# A nanobody against ZapA

ZapA is a bacterial cell division protein that associates with FtsZ, and the version here comes from Pseudomonadota. The site combines a helical stretch with a neighbouring strand edge, and the binder is a nanobody of 120 residues. All structures and binding effects here are computed, and none is measured.

Target sequence: MAQVTVTINSREYPIACESGQEARIMQLAGVLEEKARLLKDISGQISENMLLAMIGILVADDLLEARKNNPAPVAPAGEDAARTAAADRELSARLRVVSEKIKAVAKQIESL

Starting nanobody: QVQLQESGGGLVQAGGSLRLSCAASGRPFSIYSMAWFRQTPGKEREFVAAILIKGDVTLYADSVKGRLTISRGNAKNTVSLQMNVLKPDDTAVYYCAAIARPDSLEFDYWGQGTQVTVSS

Computed backbone of the complex, before any changes:
């Protein structure tokens, strides 16, 4: 497990990364960058936490739409199901970090 | 089909600077991301830095952050690695790598490498 720093929309985020996962991180960060571009007109006018919350919501919306078009697999227990479940757990763990930050931002917005 | 060519390697004294460049060429294609890796004999290849060709995403190994800087070059599908405050531990063959497809989970293309040697 190595520490790397990813820069998205001119902001730095240190993360832990297993060797060999750097290409995956670049792909995922590219998705977040695309969402940040949709919010570019307001990105300099809002806090980092609010921007991250909005990006997280846009990513979550894409996830829910993808689930509608590709319902959860009804695969038998086995290697294919285990590999699919492991990939889903890893993605969910990464998205959980973003979701916790969104929750923190929403709480701060309520206090304004 | 994609060919990567590194340049800029050489010998430099500790504390010095060096600038590596990598250009991607080949048949009509697009490059999603380019990166630098390095390898010393007897060790596994080590990630250094990566950048999206479009957008502002960069990734750095913490061991080089602040000293090595990846940036886009002047030409299309070109990246540079500015190497400052070099240490003997930075001695390695530096490889350029690229992702051509945004759905790829691996760096698909690799250069032949350029030697960087940092003397104490």
């Amino acid at each position: 497990m190595a520490q790397v720093t990813v820069t998205i929309n001119s902001r730095e985020y240190p993360i832990a990364c297993e060797s060999g996962q750097e290409a995956r991180i670049m792909q995922l960060a590219g998705v977040l960058e695309e969402k940040a571009r949709l919010l570019k007109d307001i990105s300099g006018q809002i806090s980092e936490n609010m921007l991250l919350a909005m990006i997280g919501i846009l990513v979550a919306d894409d996830l829910l739409e993808a689930r509608k078009n590709n319902p959860a697999p009804v695969a038998p227990a086995g290697e294919d199901a285990a590999r699919t479940a492991a990939a889903d757990r890893e993605l969910s763990a990464r998205l959980r970090v973003v979701s916790e930050k969104i929750k923190a931002v929403a709480k701060q917005i309520e206090s304004l | 089909q994609v060919q990567l060519q590194e340049s800029g390697g050489g010998l430099v004294q500790a504390g010095g600077s060096l600038r590596l460049s990598c250009a991607a060429s080949g048949r009509p294609f697009s490059i999603y991301s380019m990166a630098w890796f390095r390898q010393t004999p007897g060790k596994e290849r080590e990630f250094v830095a990566a950048i999206l060709i479009k957008g502002d995403v960069t990734l750095y190994a913490d061991s080089v952050k602040g000293r090595l800087t990846i940036s886009r070059g002047n030409a299309k599908n070109t990246v540079s690695l500015q190497m400052n405050v070099l240490k003997p531990d930075d001695t390695a063959v530096y490889y350029c790598a690229a992702i051509a497809r945004p759905d790829s989970l691996e760096f698909d293309y690799w250069g032949q490498g350029t030697q960087v040697t940092v003397s104490s």

Residues are numbered sequentially along each chain, without an antibody numbering scheme. The target's helix runs through Glu22 to Glu34, while its strands contribute Gln3 to Thr7 and Glu12. Each mutant carries one change and is compared with the incumbent, the best design so far.

## The binding loops and their surroundings

True or false: changing glutamate 106 to tryptophan, at a CDR3 position that only grazes the target's Ala23, makes the nanobody a weaker binder? True, it is predicted to be far weaker. The mutant has no reliable pose, so its contacts are unknown. A large ring may simply not fit at this edge.

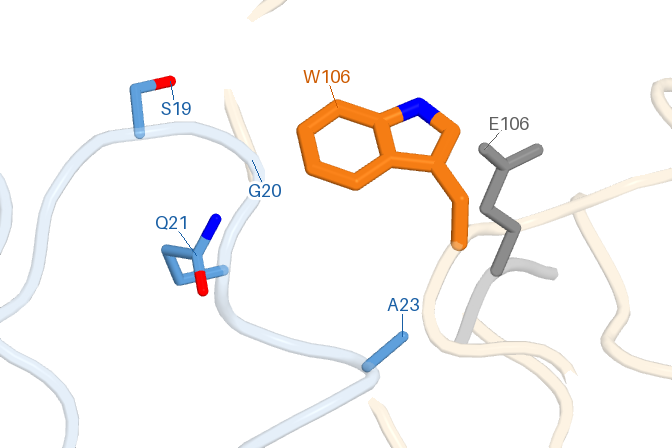
Glutamate 106 to tryptophan near the target's Ser19, Gly20, Gln21 and Ala23, with the old side chain gray, the new one orange and target residues blue. Each close-up shows one of several predicted models, with close polar atoms joined by dashes; only those that persist from model to model count as bonds in the text.

Where does leucine 52 to isoleucine land, given that this CDR2 leucine rests on the target's Met26? It is predicted to be on par with the incumbent, which stays. Isoleucine still lies against Met26, although the binder's Phe107 loses contact with the target's Glu22. Either hydrophobic shape seems able to cover the methionine.

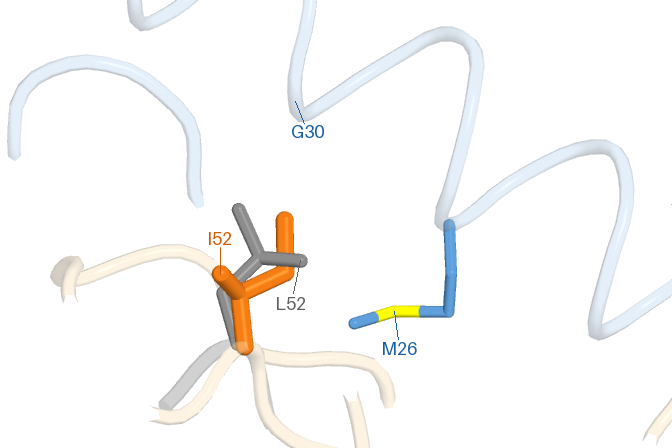
Leucine 52 to isoleucine, with the target's Met26 and Gly30.

Tyrosine 32 in CDR1 lightly brushes the target's Met26, Gln27 and Gly30. True or false: with tyrosine 32 changed to isoleucine, the nanobody no longer binds as well? True, predicted binding falls sharply, and no dependable arrangement of the complex emerges. Such light contacts hardly explain the loss, though the ring may support the neighbouring loops.

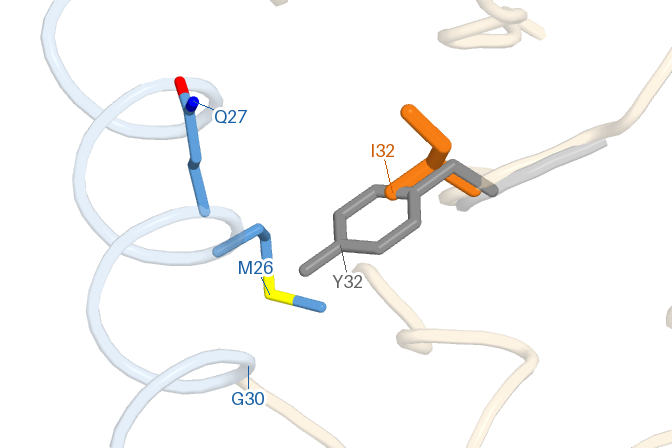
Tyrosine 32 to isoleucine, laid onto the earlier design's pose, with the target's Met26, Gln27 and Gly30.

Does isoleucine 99 to aspartate, where CDR3 presses on the target's Ala23, do anything to binding? Yes, it is expected to weaken it greatly, and the mutant cannot be placed with confidence. Alanine's methyl group offers a carboxylate no partner, so the likely cost is burying a charge where a hydrophobic contact used to be.

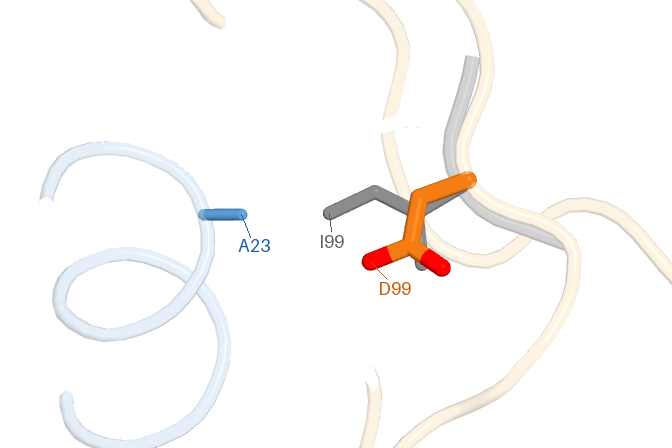
Isoleucine 99 to aspartate, laid onto the earlier design's pose, with the target's Ala23.

Could phenylalanine 29 to serine, at a CDR1 position with no lasting target contact, cost the binder some of its grip? No, the predicted grip tightens, and this mutant becomes the incumbent. Ser29 makes no steady contact either, but the backbone of Ser104 in CDR3 gains a hydrogen bond to the target's Gln27. The benefit is presumably indirect, perhaps through the way the loops settle.

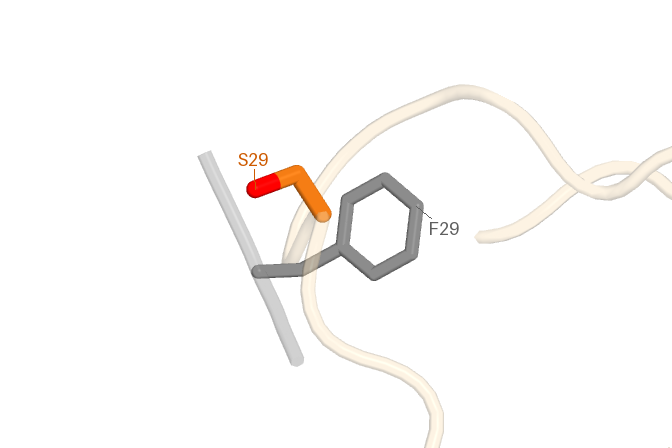
Phenylalanine 29 to serine, with no target residue close enough to be drawn.

## CDR2 and the residues around the target's Met26

Should I prioritize glycine 55 to aspartate, at a CDR2 position just within reach of the target's Glu33 and Arg37? No, predicted binding drops steeply, and the pose becomes uncertain. Glycine allows backbone angles that other residues find costly, and this turn may need them. An added acid near Glu33 could also be unwelcome, despite the nearby arginine.

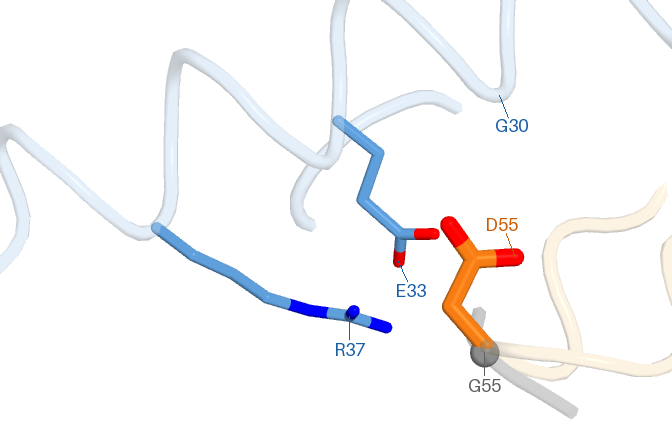
Glycine 55 to aspartate, laid onto the earlier design's pose, with the target's Gly30, Glu33 and Arg37.

Leucine 59 in CDR2 nestles between the target's strand and helix, against Val4, Val6, Glu22, Ile25 and Met26. True or false: leucine 59 to valine makes a weaker binder? True, it is modelled as much weaker, with no trustworthy pose. Valine is shorter and branches next to the backbone, so it probably cannot fill this largely hydrophobic pocket.

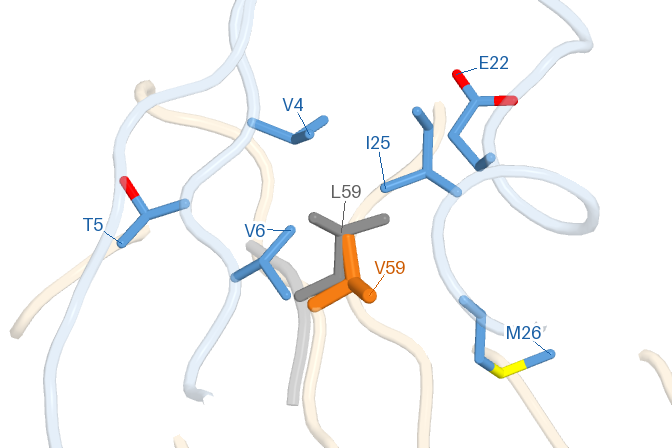
Leucine 59 to valine, with the target's Val4, Thr5, Val6, Glu22, Ile25 and Met26.

Where does serine 33 to threonine stand, when this CDR1 serine only skims the target's Met26? It is predicted to fall far below the incumbent, and it finds no convincing position on the target. The faint original contact does not account for that. Possibly even an extra methyl group crowds the binder residues around Met26.

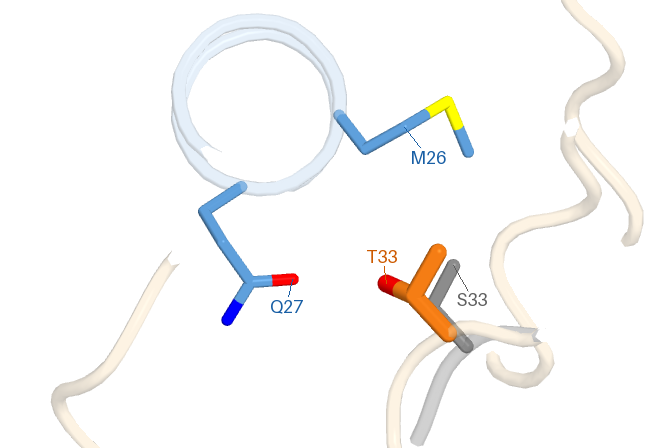
Serine 33 to threonine, laid onto the earlier design's pose, with the target's Met26 and Gln27.

## The acidic end of the site, at Glu33 and Glu34

Aspartate 56 in CDR2 hydrogen bonds through its backbone to the target's Glu33, while holding a like charge close to it. True or false: with aspartate 56 changed to glycine, the nanobody no longer binds as well? False, it is predicted to bind about as well, and the incumbent stays. Gly56 only grazes the target's Thr7, and the bond from the binder's Ser104 to the target's Gln27 disappears. Relief from repulsion may offset the lost bonds, or the position may just matter little.

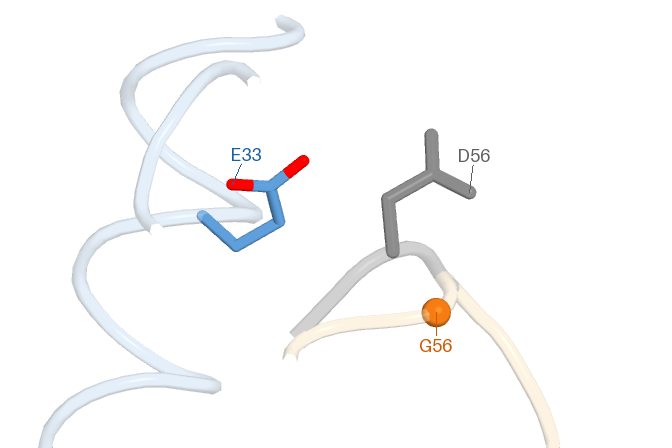
Aspartate 56 to glycine, with the target's Glu33.

Does proline 102 to arginine, where the CDR3 backbone hydrogen bonds to the target's Gln27, affect binding at all? Yes, it is predicted to strengthen it, and this mutant takes over as incumbent, with Ser29 retained. Arg102 keeps the backbone bond and adds a salt bridge to the target's Glu34. A polar side chain may suit this spot better than proline's ring, though the appearance of a bridge does not prove that it causes the gain.

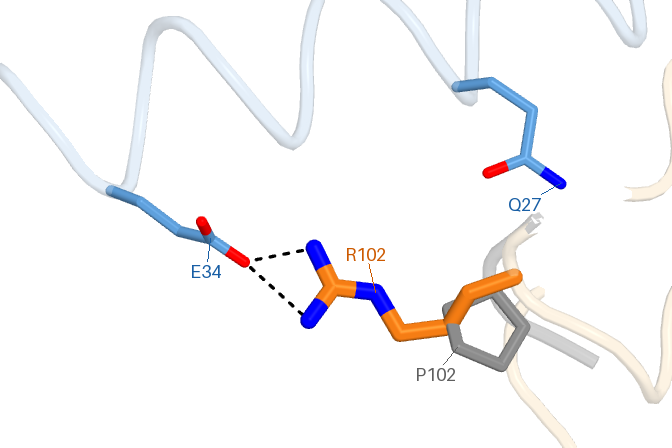
Proline 102 to arginine, with the target's Gln27 and Glu34.

Could aspartate 56 to threonine loosen the grip, now that the aspartate's only notable interaction is its like charge near the target's Glu33? No, the computed grip stays about as before, so the change is not kept. Thr56 bonds to Glu33 through both backbone and side chain. The chemistry looks more agreeable, but water competes for exposed hydrogen bonds, which may be why they add so little.

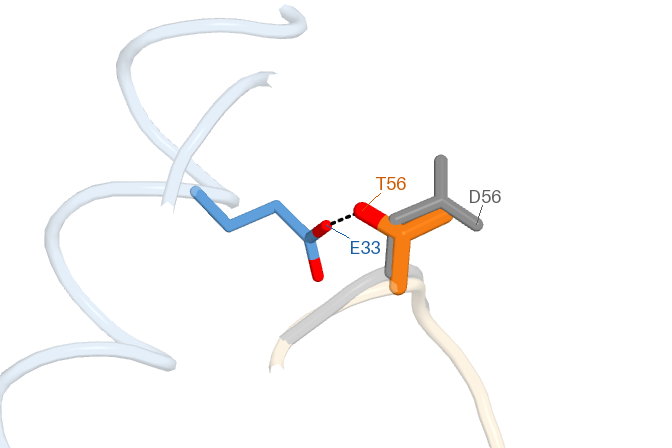
Aspartate 56 to threonine, with the target's Glu33.

## The pocket and the face of the helix

Should I prioritize leucine 59 to tryptophan, in the pocket formed by the target's Val4, Val6, Glu22, Ile25 and Met26? No, it is expected to bind far less well, and no credible pose is found. The rigid double ring is probably too big. Together with valine, it suggests that being hydrophobic is not enough here: the shape must also fit.

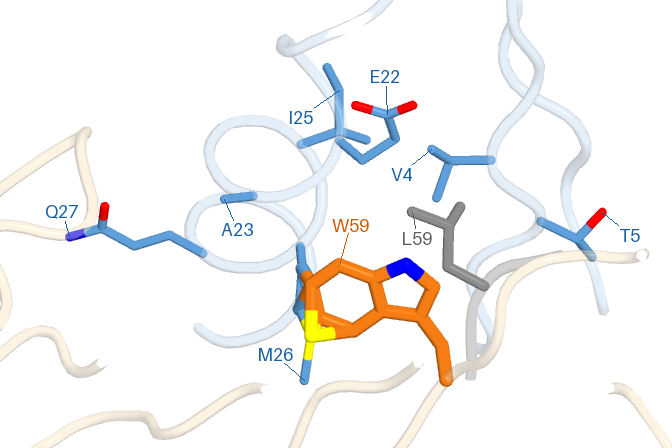
Leucine 59 to tryptophan, with the target's Val4, Thr5, Glu22, Ala23, Ile25, Met26 and Gln27.

Arginine 102 has a backbone bond to the target's Gln27 and a salt bridge to its Glu34. True or false: arginine 102 to valine makes a weaker binder? True, predicted binding is much weaker. The Gln27 bond survives, but the bridge goes, as does a hydrogen bond from the binder's Asp62 to the backbone of the target's Thr5. A branched, nonpolar side chain may sit badly in these polar surroundings or alter the loop's shape.

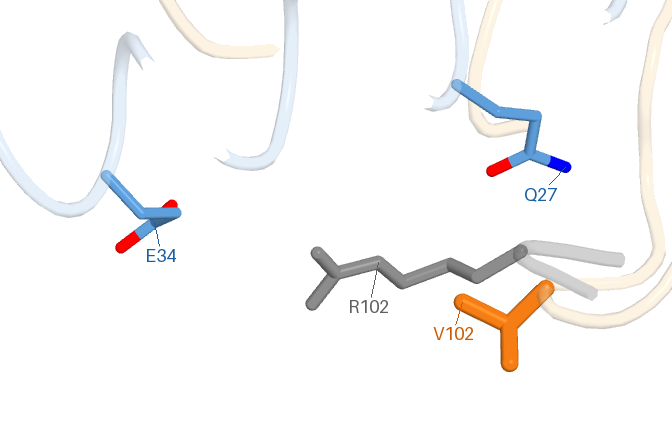
Arginine 102 to valine, with the target's Gln27 and Glu34.

Where does alanine 50 to glutamate land, given that this CDR2 alanine is tucked against the target's Met26? The prediction puts it far below the incumbent, without a settled pose. Glutamate probably brings too much bulk and an unpaired charge into a snug hydrophobic contact, and the target's nearby Glu22 may repel it too.

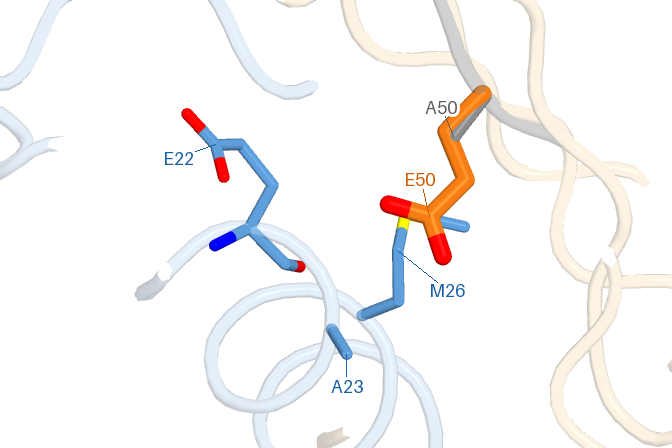
Alanine 50 to glutamate, laid onto the earlier design's pose, with the target's Glu22, Ala23 and Met26.

True or false: with leucine 59 changed to methionine, in the pocket lined by the target's Val4, Val6, Glu22, Ile25 and Met26, the nanobody no longer binds as well? False, modelled binding is about equal, and leucine stays. Met59 touches the same residues, while the binder's Phe47 gains contact with the target's Val4 and its Ile99 with the target's Gln27. Being flexible and close to leucine in size, methionine can plausibly fit where valine and tryptophan do not.

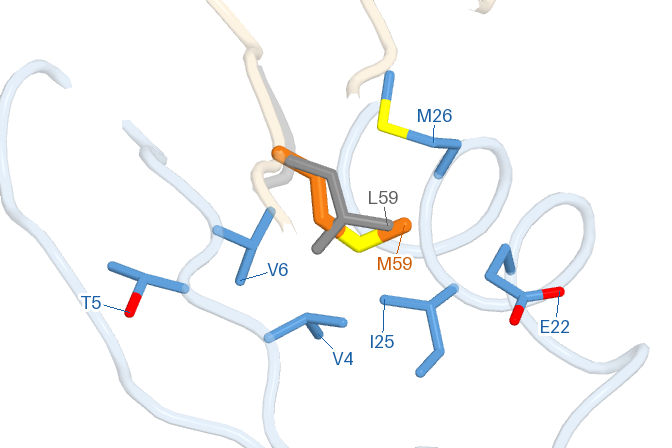
Leucine 59 to methionine, with the target's Val4, Thr5, Val6, Glu22, Ile25 and Met26.

Does arginine 102 to aspartate, which reverses the charge of a residue bonded to the target's Gln27 and bridged to its Glu34, do anything to binding? Not really, it is predicted to be roughly neutral, and arginine stays. Asp102 keeps the backbone bond to Gln27 and has no salt bridge. The bridge therefore seems dispensable. Since arginine and aspartate both outrank proline and valine, polarity is a better explanation than positive charge.

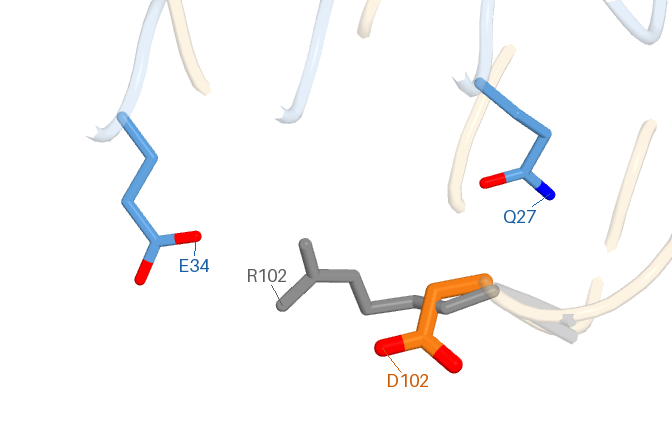
Arginine 102 to aspartate, with the target's Gln27 and Glu34.

## What ZapA wants from a binder

The best design carries phenylalanine 29 to serine and proline 102 to arginine. It is predicted to bind better than the starting nanobody, and its modelled interface is moderately confident.

Final nanobody: QVQLQESGGGLVQAGGSLRLSCAASGRPSSIYSMAWFRQTPGKEREFVAAILIKGDVTLYADSVKGRLTISRGNAKNTVSLQMNVLKPDDTAVYYCAAIARRDSLEFDYWGQGTQVTVSS

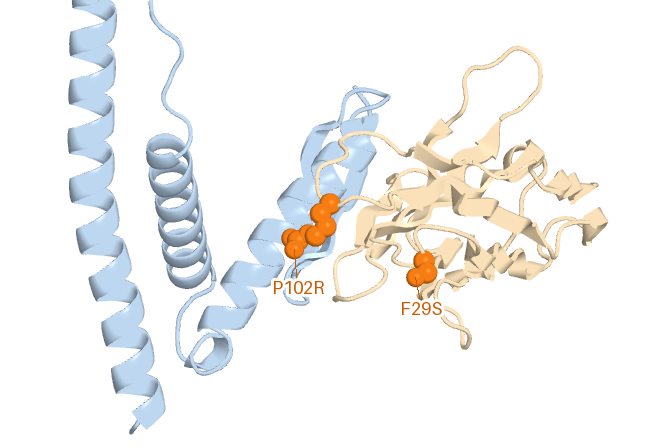
The whole final complex, with the target pale blue, the binder pale orange and the side chains that differ from the start as orange spheres.

The predictions favor a closely fitted hydrophobic centre. Binder position 59 suits leucine or methionine in the pocket between strand and helix. Around the target's Met26, the favored binder residues are a small alanine at 50 and leucine or isoleucine at 52, while Ile99 covers the target's Ala23.

Hydrogen bonds flank this centre. The binder's Thr58, Tyr60 and Asp62 pair backbone to backbone with the target's Thr7, Thr5 and Gln3, and its Lys65 bridges to the target's Glu12, although no mutant tests these positions. In CDR3, the backbones of Arg101, Arg102 and Ser104 bond to the target's Gln27. Position 102 is predicted to prefer a polar side chain of either charge, position 56 tolerates aspartate, glycine or threonine, and serine is favored over phenylalanine at 29.

The predictions argue against acids at binder positions 50 and 99, a shorter or much bulkier residue at 59, and valine at 102. They also favor keeping Tyr32, Ser33, Gly55 and Glu106, which touch the target only lightly when tested, yet each suffer a large predicted loss with the one replacement tried.